# Tuning a minibinder against a DUF2007 domain

The chemical problem at this site was how to cover a helical surface where a methionine and exposed tyrosines sat among amides and acidic side chains. Burying the greasy parts is generally favorable, but polar groups pay for losing their water unless they find new partners. The target was a DUF2007 domain-containing protein from Arachidicoccus, possibly a single domain of it, and the binder was a 94-residue helical minibinder.

Target sequence: MEEDSITDNWKIIFSSHSAMEVQGAKNYLESEGITAHLQNELAAQIYGNAADKPKLLVKEHDIERASAILIDGGYIK

Starting binder: SEERFRREFKRAAREILRVLQRNPFLQSPEEVRRVVRLIMRIYRRANRRIRGGPSGRRFRRRLRELFNYIVYNLQNNRVSIEEIIRRVRRALRQ

Modelled complex:
């Protein structure tokens, strides 16, 4: 196991007011082998204030690859 | 190549429709995961085939929107499989 995965620096890579879009992006990343985490989806449903919108996080060492995948999928520019 | 991209979009939508029609009663999280994997495979293949120019970007957007709708509603049990099927049929008429 690499040391970077042990420290688990999670970075926001995508955010949208559309829960469908964020969940779709998560599924797309996972299909390419990227571990992705949805932050505040449940809290946003309960409190309606999750700082504006659901967020998708990936490990820092995956940022470049995940960005390329999401661009390819049309989720980001 | 707009005609080619439309054909590829409709091919993907038909394949997704068949998966949904073969799985009208998803009763467990495991069954949902299996169906989502099948639909994901169809989506990725079509996404690779629909590339190039404004036309390709337009059809990939439409495919992405359809995919996001289907997967979200399957994973969150928000609507019936029949309602999802109606949405896919609507996409096929476009």
């Amino acid at each position: 196991m690499e040391e970077d995965s042990i420290t688990d620096n999670w970075k926001i890579i995508f955010s949208s007011h559309s829960a469908m879009e964020v969940q779709g992006a998560k599924n797309y990343l996972e299909s390419e082998g990227i571990t992705a985490h949805l932050q505040n989806e449940l809290a946003a449903q309960i409190y309606g204030n999750a700082a504006d919108k659901p967020k998708l996080l990936v490990k820092e060492h995956d940022i470049e690859r995940a960005s390329a995948i999401l661009i390819d999928g049309g989720y980001i520019k | 190549s707009e005609e080619r991209f439309r054909r590829e979009f409709k091919r993907a939508a038909r394949e997704i429709l068949r998966v949904l029609q073969r799985n009208p009663f998803l009763q467990s999280p495991e069954e949902v995961r299996r169906v989502v994997r099948l639909i994901m495979r169809i989506y990725r293949r079509a996404n690779r085939r629909i590339r190039g120019g404004p036309s390709g970007r337009r059809f990939r957007r439409r495919l992405r929107e359809l995919f996001n709708y289907i997967v979200y509603n399957l994973q969150n049990n928000r609507v019936s499989i029949e309602e999802i099927i109606r949405r896919v049929r609507r996409a096929l008429r476009q």

All structures and effects described here came from computational prediction, and none was confirmed by experiment.

The binder started with two helices against the target. From helix 2, M40, Y43 and R44 surrounded target Y28, and R44 also paired with target E32. From helix 3, R64 and N68 met target Y75, Y69 and Y72 covered target M20, and V71, Q75 and N76 worked along target Q23 and N27. Each variant was built on, and compared with, the working design, meaning the best one up to that point.

## Y43->F

Predicted binding was stronger with Y43->F. This helix 2 residue lay against target Y28 both as tyrosine and as phenylalanine, so the ring contact survived removal of the hydroxyl. The tyrosine had shown no hydrogen bond to the target, and a plausible reading is that its hydroxyl cost something to bury while returning little. F43 entered the working design.

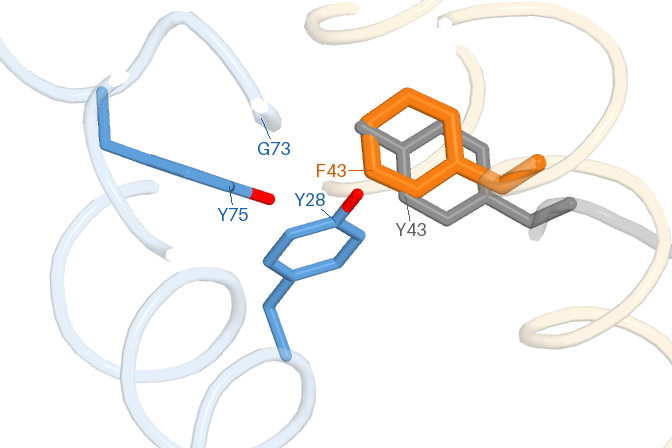
Y43->F beside target Y28, G73 and Y75, with the old side chain in gray, the new one in orange and target residues in blue. In every panel, a dashed line is a polar contact in that particular model; the description keeps to bonds found in a majority of the models.

## R37->L + A46->G

The pair R37->L + A46->G gave a predicted loss. Neither helix 2 position touched the target consistently before or after, so the contacts did not explain it. Glycine in the middle of a helix usually destabilizes it, which made A46->G a reasonable suspect, although it was never tested alone. Both mutations were dropped.

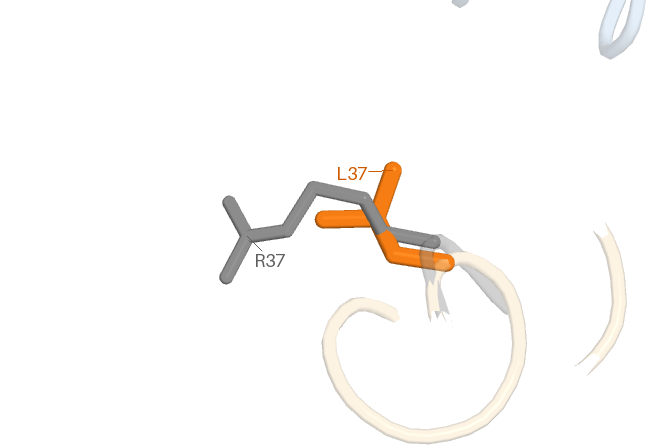
R37->L, with no target residue near enough to be drawn.

## R37->L + Y69->E

With R37->L + Y69->E, predicted binding was essentially unchanged. This time binder L37 reached target S31, while binder M40 lost its contact there. On helix 3, E69 leaned on target M20 as the tyrosine had, suggesting that this contact did not require a ring. Binder R64 also gained a salt bridge, and N68 a hydrogen bond, to target E21. The extra polar contacts brought no net advantage, and the working design stayed as it was.

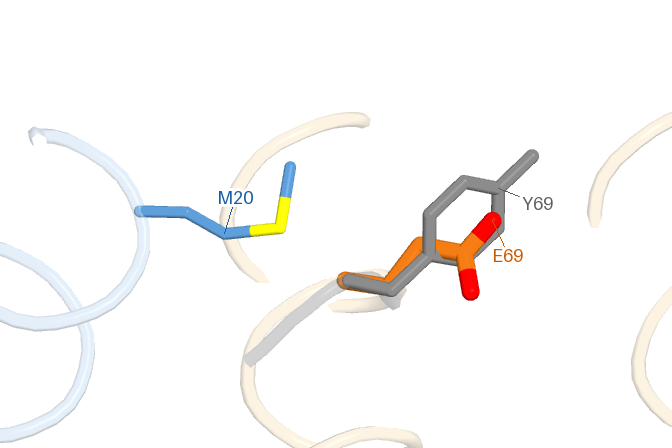
Y69->E next to target M20.

## Y69->E + V71->G

The combination Y69->E + V71->G was superior by the score. Binder E69 again rested against target M20. Its helix 3 neighbor V71 had pressed on target N27, which the glycine only grazed. Meanwhile, binder V36 came into contact with target N27 and binder Q75 settled against target Q23, while binder M40 and R44 gave up interactions with target S31.

Removing the valine may have let the helices seat more comfortably around target N27. The glycine was a tempting explanation because Y69->E had already appeared in a neutral variant, but that variant had a different second mutation, so the credit could not be assigned. Both mutations were carried forward.

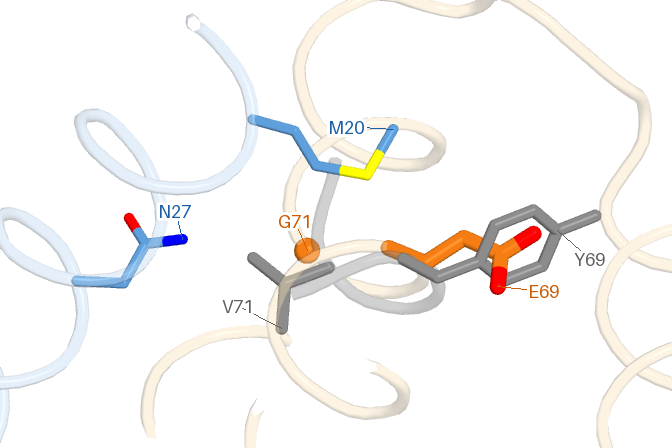
Y69->E + V71->G with target M20 and N27.

## N68->E

N68->E was predicted to be severely damaging. The asparagine on helix 3 had touched target M20 and Y75 and hydrogen-bonded to the latter. Glutamate kept the interactions with target Y75 but not M20. Although binder R64 gained a salt bridge to target E21, it lost its packing against target G74, binder F43 came away from target Y75, and binder R51 lost its salt bridge to target D72.

The likely trouble was a longer, charged side chain in a snug position near an acidic target residue. Keeping the hydrogen bond was not enough, and N68 was retained.

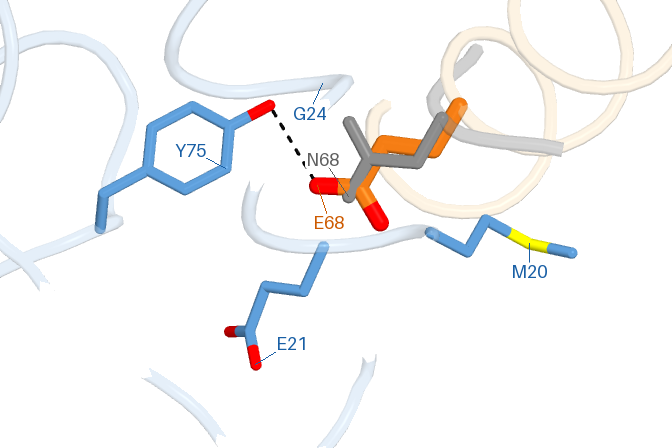
N68->E among target M20, E21, G24 and Y75.

## R64->L + N68->W

Predicted binding was far weaker for R64->L + N68->W, and the variant could not be placed reliably on the target. Binder R64 had lain across target G74 and Y75 while hydrogen-bonding to the G74 backbone, a bond that a leucine side chain cannot make. Tryptophan also put a large ring system where the compact N68 had met target Y75. Either the missing bond or the crowding could have been responsible, and the pair was discarded.

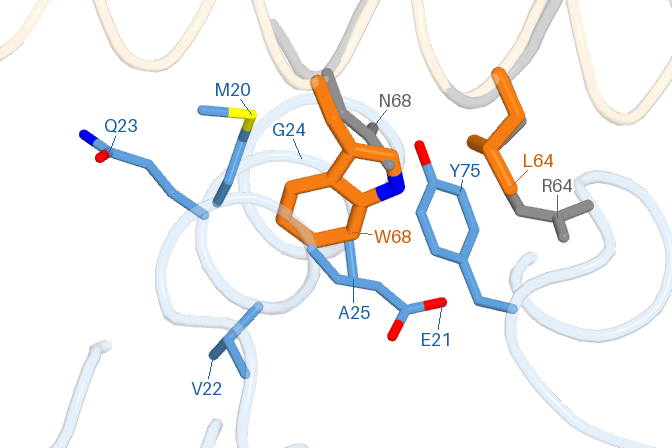
R64->L + N68->W laid onto the earlier design's pose, with target M20 through A25 and Y75.

## E69->L + Q75->R

A large predicted loss followed E69->L + Q75->R. Binder L69 kept the contact with target M20. Farther along helix 3, Q75 had hydrogen-bonded to both target Q23 and N27. Arginine kept the bond to N27 and formed a salt bridge with target E30, but left Q23 altogether. Binder R44 also regained a hydrogen bond to the backbone of target S31.

The new bonds evidently did not compensate. Leaving target Q23 uncovered may have mattered, though the leucine could also have contributed. Neither mutation was kept.

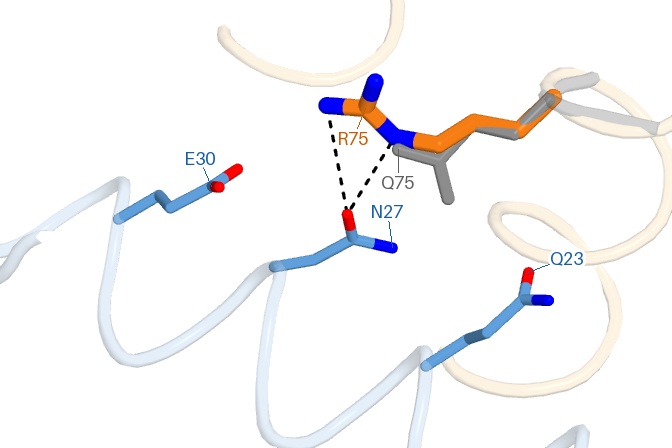
Q75->R with target Q23, N27 and E30.

## R44->K + R51->N

R44->K + R51->N was predicted to be tolerated, with no real shift either way. On helix 2, lysine reproduced the arginine's packing against target Y28 and E32 and its salt bridge to E32. That made chemical sense, since both residues carry a positive charge on a long aliphatic stem. In the binder loop, N51 lost the salt bridge that R51 had made to target D72, suggesting that this ion pair was dispensable here. The working design kept both arginines.

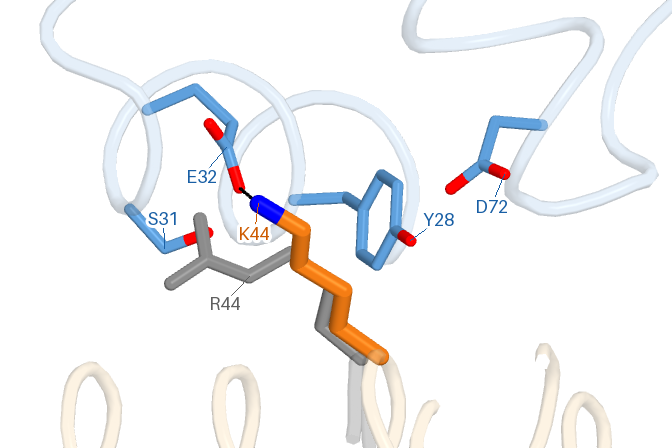
R44->K with target Y28, S31, E32 and D72.

## G71->E

G71->E was far inferior by the score, with no dependable binding arrangement predicted. The binder's glycine had only brushed target N27, but slight contact did not mean spare room. Valine had been accommodated here earlier, so the probable difficulty was forcing a longer side chain and a carboxylate against the target helix near G24 and N27. The glycine stayed.

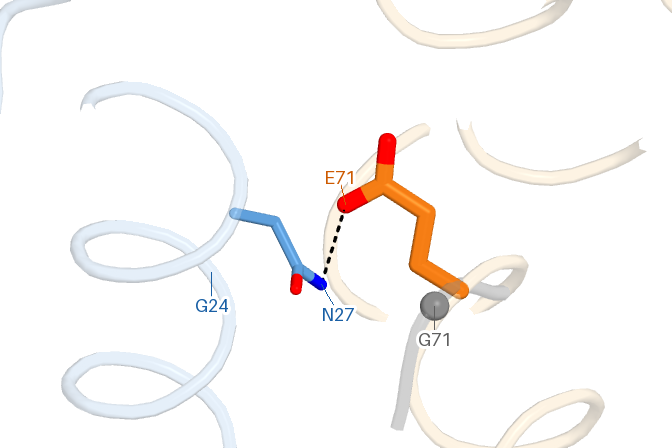
G71->E facing target G24 and N27.

## M40->L

Predicted binding fell sharply with M40->L. The methionine on helix 2 had rested on target N27, whereas leucine contacted target Y28 and S31 instead. Binder F43 lost its contact with target Y75, and binder R44 no longer packed against target E32.

The two side chains are similarly hydrophobic, which pointed to shape as the cause. Methionine is unbranched and flexible, while the fork of leucine may have nudged the helix out of position. M40 was retained.

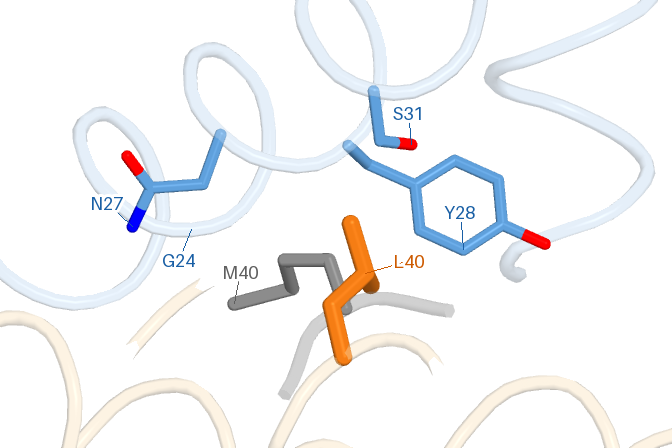
M40->L among target G24, N27, Y28 and S31.

## R44->Y

R44->Y produced a heavy predicted loss and left the binder without a well-defined position on the target. Tyrosine could not replace the arginine's salt bridge to target E32, and its rigid ring probably fitted poorly where a flexible chain had run alongside target Y28. Together with the earlier lysine variant, this suggested a need for a long, positively charged residue. The mutation was rejected.

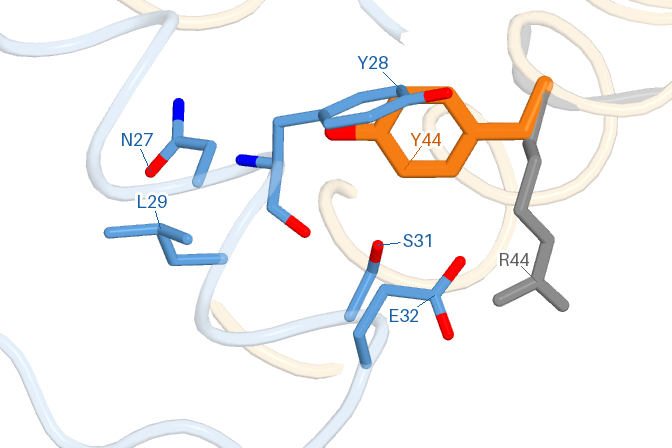
R44->Y laid onto the earlier design's pose, with target N27, Y28, L29, S31 and E32.

## E15->R + F25->H

E15->R + F25->H was predicted to be advantageous. Binder position 15, in helix 1, and position 25, in a loop, made no persistent target contact in either form. Elsewhere, binder R60 lost its hydrogen bond to the backbone of target D72, and binder E69 lost touch with target M20.

These contact changes did not account for a gain. A more positive binder might have suited the acidic target, or the binder's own fold might have benefited, but both ideas were speculative. The pair joined the working design.

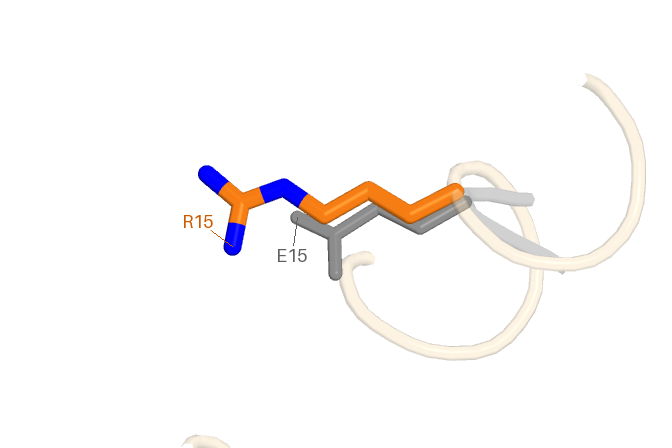
E15->R, with no target residue close enough to appear.

## F43->H + Y72->R

The variant F43->H + Y72->R was predicted to bind much more weakly, and its placement on the target was uncertain. Binder F43 had bridged target Y28 and Y75, while binder Y72 had covered target A19, M20 and Q23. The mutations made an aromatic contact on each interface helix more polar, plausibly weakening the hydrophobic packing on both. Their separate effects remained unknown, and both original residues stayed.

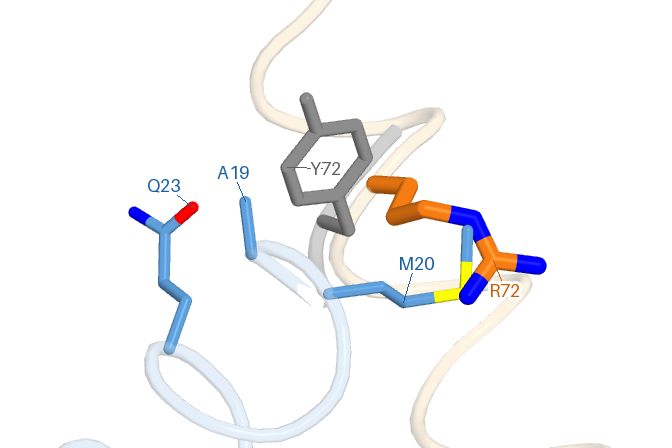
Y72->R laid onto the earlier design's pose, with target A19, M20 and Q23.

## Q75->T

Q75->T left predicted binding about level. The shorter threonine still touched target Q23 but made neither of the glutamine's hydrogen bonds to target Q23 and N27. Binder N76 also lost its bond to target Q23, while binder E69 returned to target M20.

Those hydrogen bonds therefore seemed to contribute little overall, perhaps because water could substitute for them. If the earlier arginine had been harmful here, its bulk, charge or lost packing was a likelier reason than a missing hydrogen bond. Q75 remained in the working design.

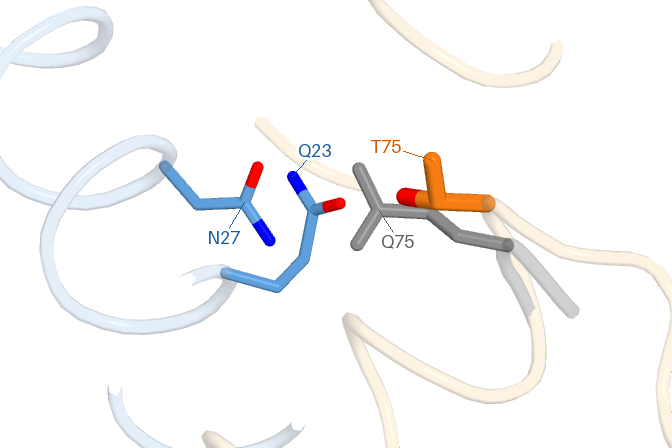
Q75->T beside target Q23 and N27.

## N68->Y

N68->Y was greatly inferior by the score and yielded no trustworthy model of the complex. The binder's asparagine had been touching and hydrogen-bonding to target Y75. Tyrosine can also form hydrogen bonds, but needs much more space. Every replacement tried here was larger than asparagine and appeared in a variant with a large predicted loss, consistent with a tight fit. N68 was kept.

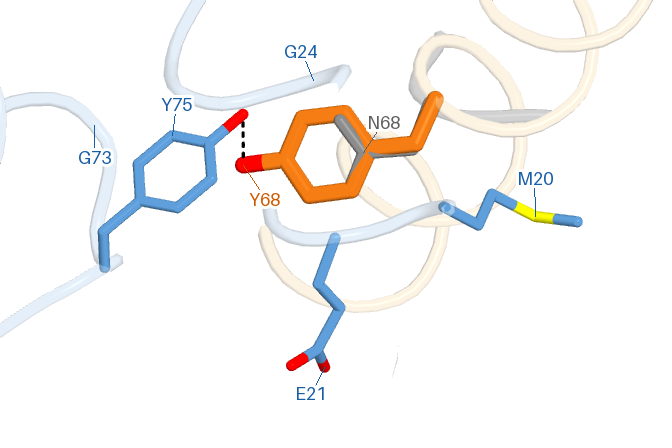
N68->Y among target M20, E21, G24, G73 and Y75.

## F67->A

F67->A brought a predicted gain. Neither side chain at this helix 3 position contacted the target consistently. However, the adjacent binder N68 now nestled against target G24, and binder R41 gained a hydrogen bond to the backbone of target S31. Removing the bulky ring may have let the binder's helices adjust and meet the target more closely. A67 was adopted.

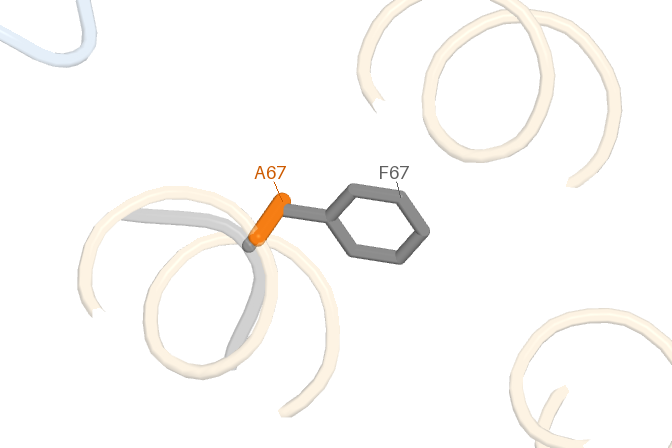
F67->A, with no target residue within drawing range.

## The resulting design

The best design overall carried E15->R + F25->H + Y43->F + F67->A + Y69->E + V71->G. Its predicted binding was far stronger than that of the starting binder, and its interface was modelled with confidence.

Final binder: SEERFRREFKRAARRILRVLQRNPHLQSPEEVRRVVRLIMRIFRRANRRIRGGPSGRRFRRRLRELANEIGYNLQNNRVSIEEIIRRVRRALRQ

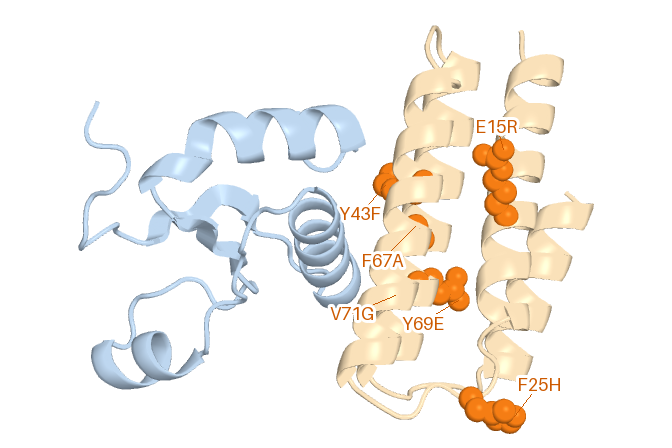
The whole final complex, with the target in pale blue, the binder in pale orange and side chains that differ from the start as orange spheres.

## What this target wants from a binder

On binder helix 2, the predictions favored a flexible methionine at 40 against target N27 and Y28, phenylalanine at 43 between target Y28 and Y75, and a long positive side chain at 44 to pair with target E32. On helix 3, they favored a compact, neutral asparagine at 68 against target G24 and Y75, with minimal bulk at 71. They also supported keeping R64 on target G74 and Y75 and Y72 over target M20 and Q23, although those binder residues were only replaced in paired mutations.

Binder positions 51 and 75 could give up polar bonds with little predicted cost, and changes away from direct contact, such as alanine at 67, could help. The predictions argued against leucine at 40, tyrosine at 44, larger residues at 68 and glutamate at 71. Overall, they favored preserving the close fit around target N27, Y28 and Y75 over adding salt bridges at its edges.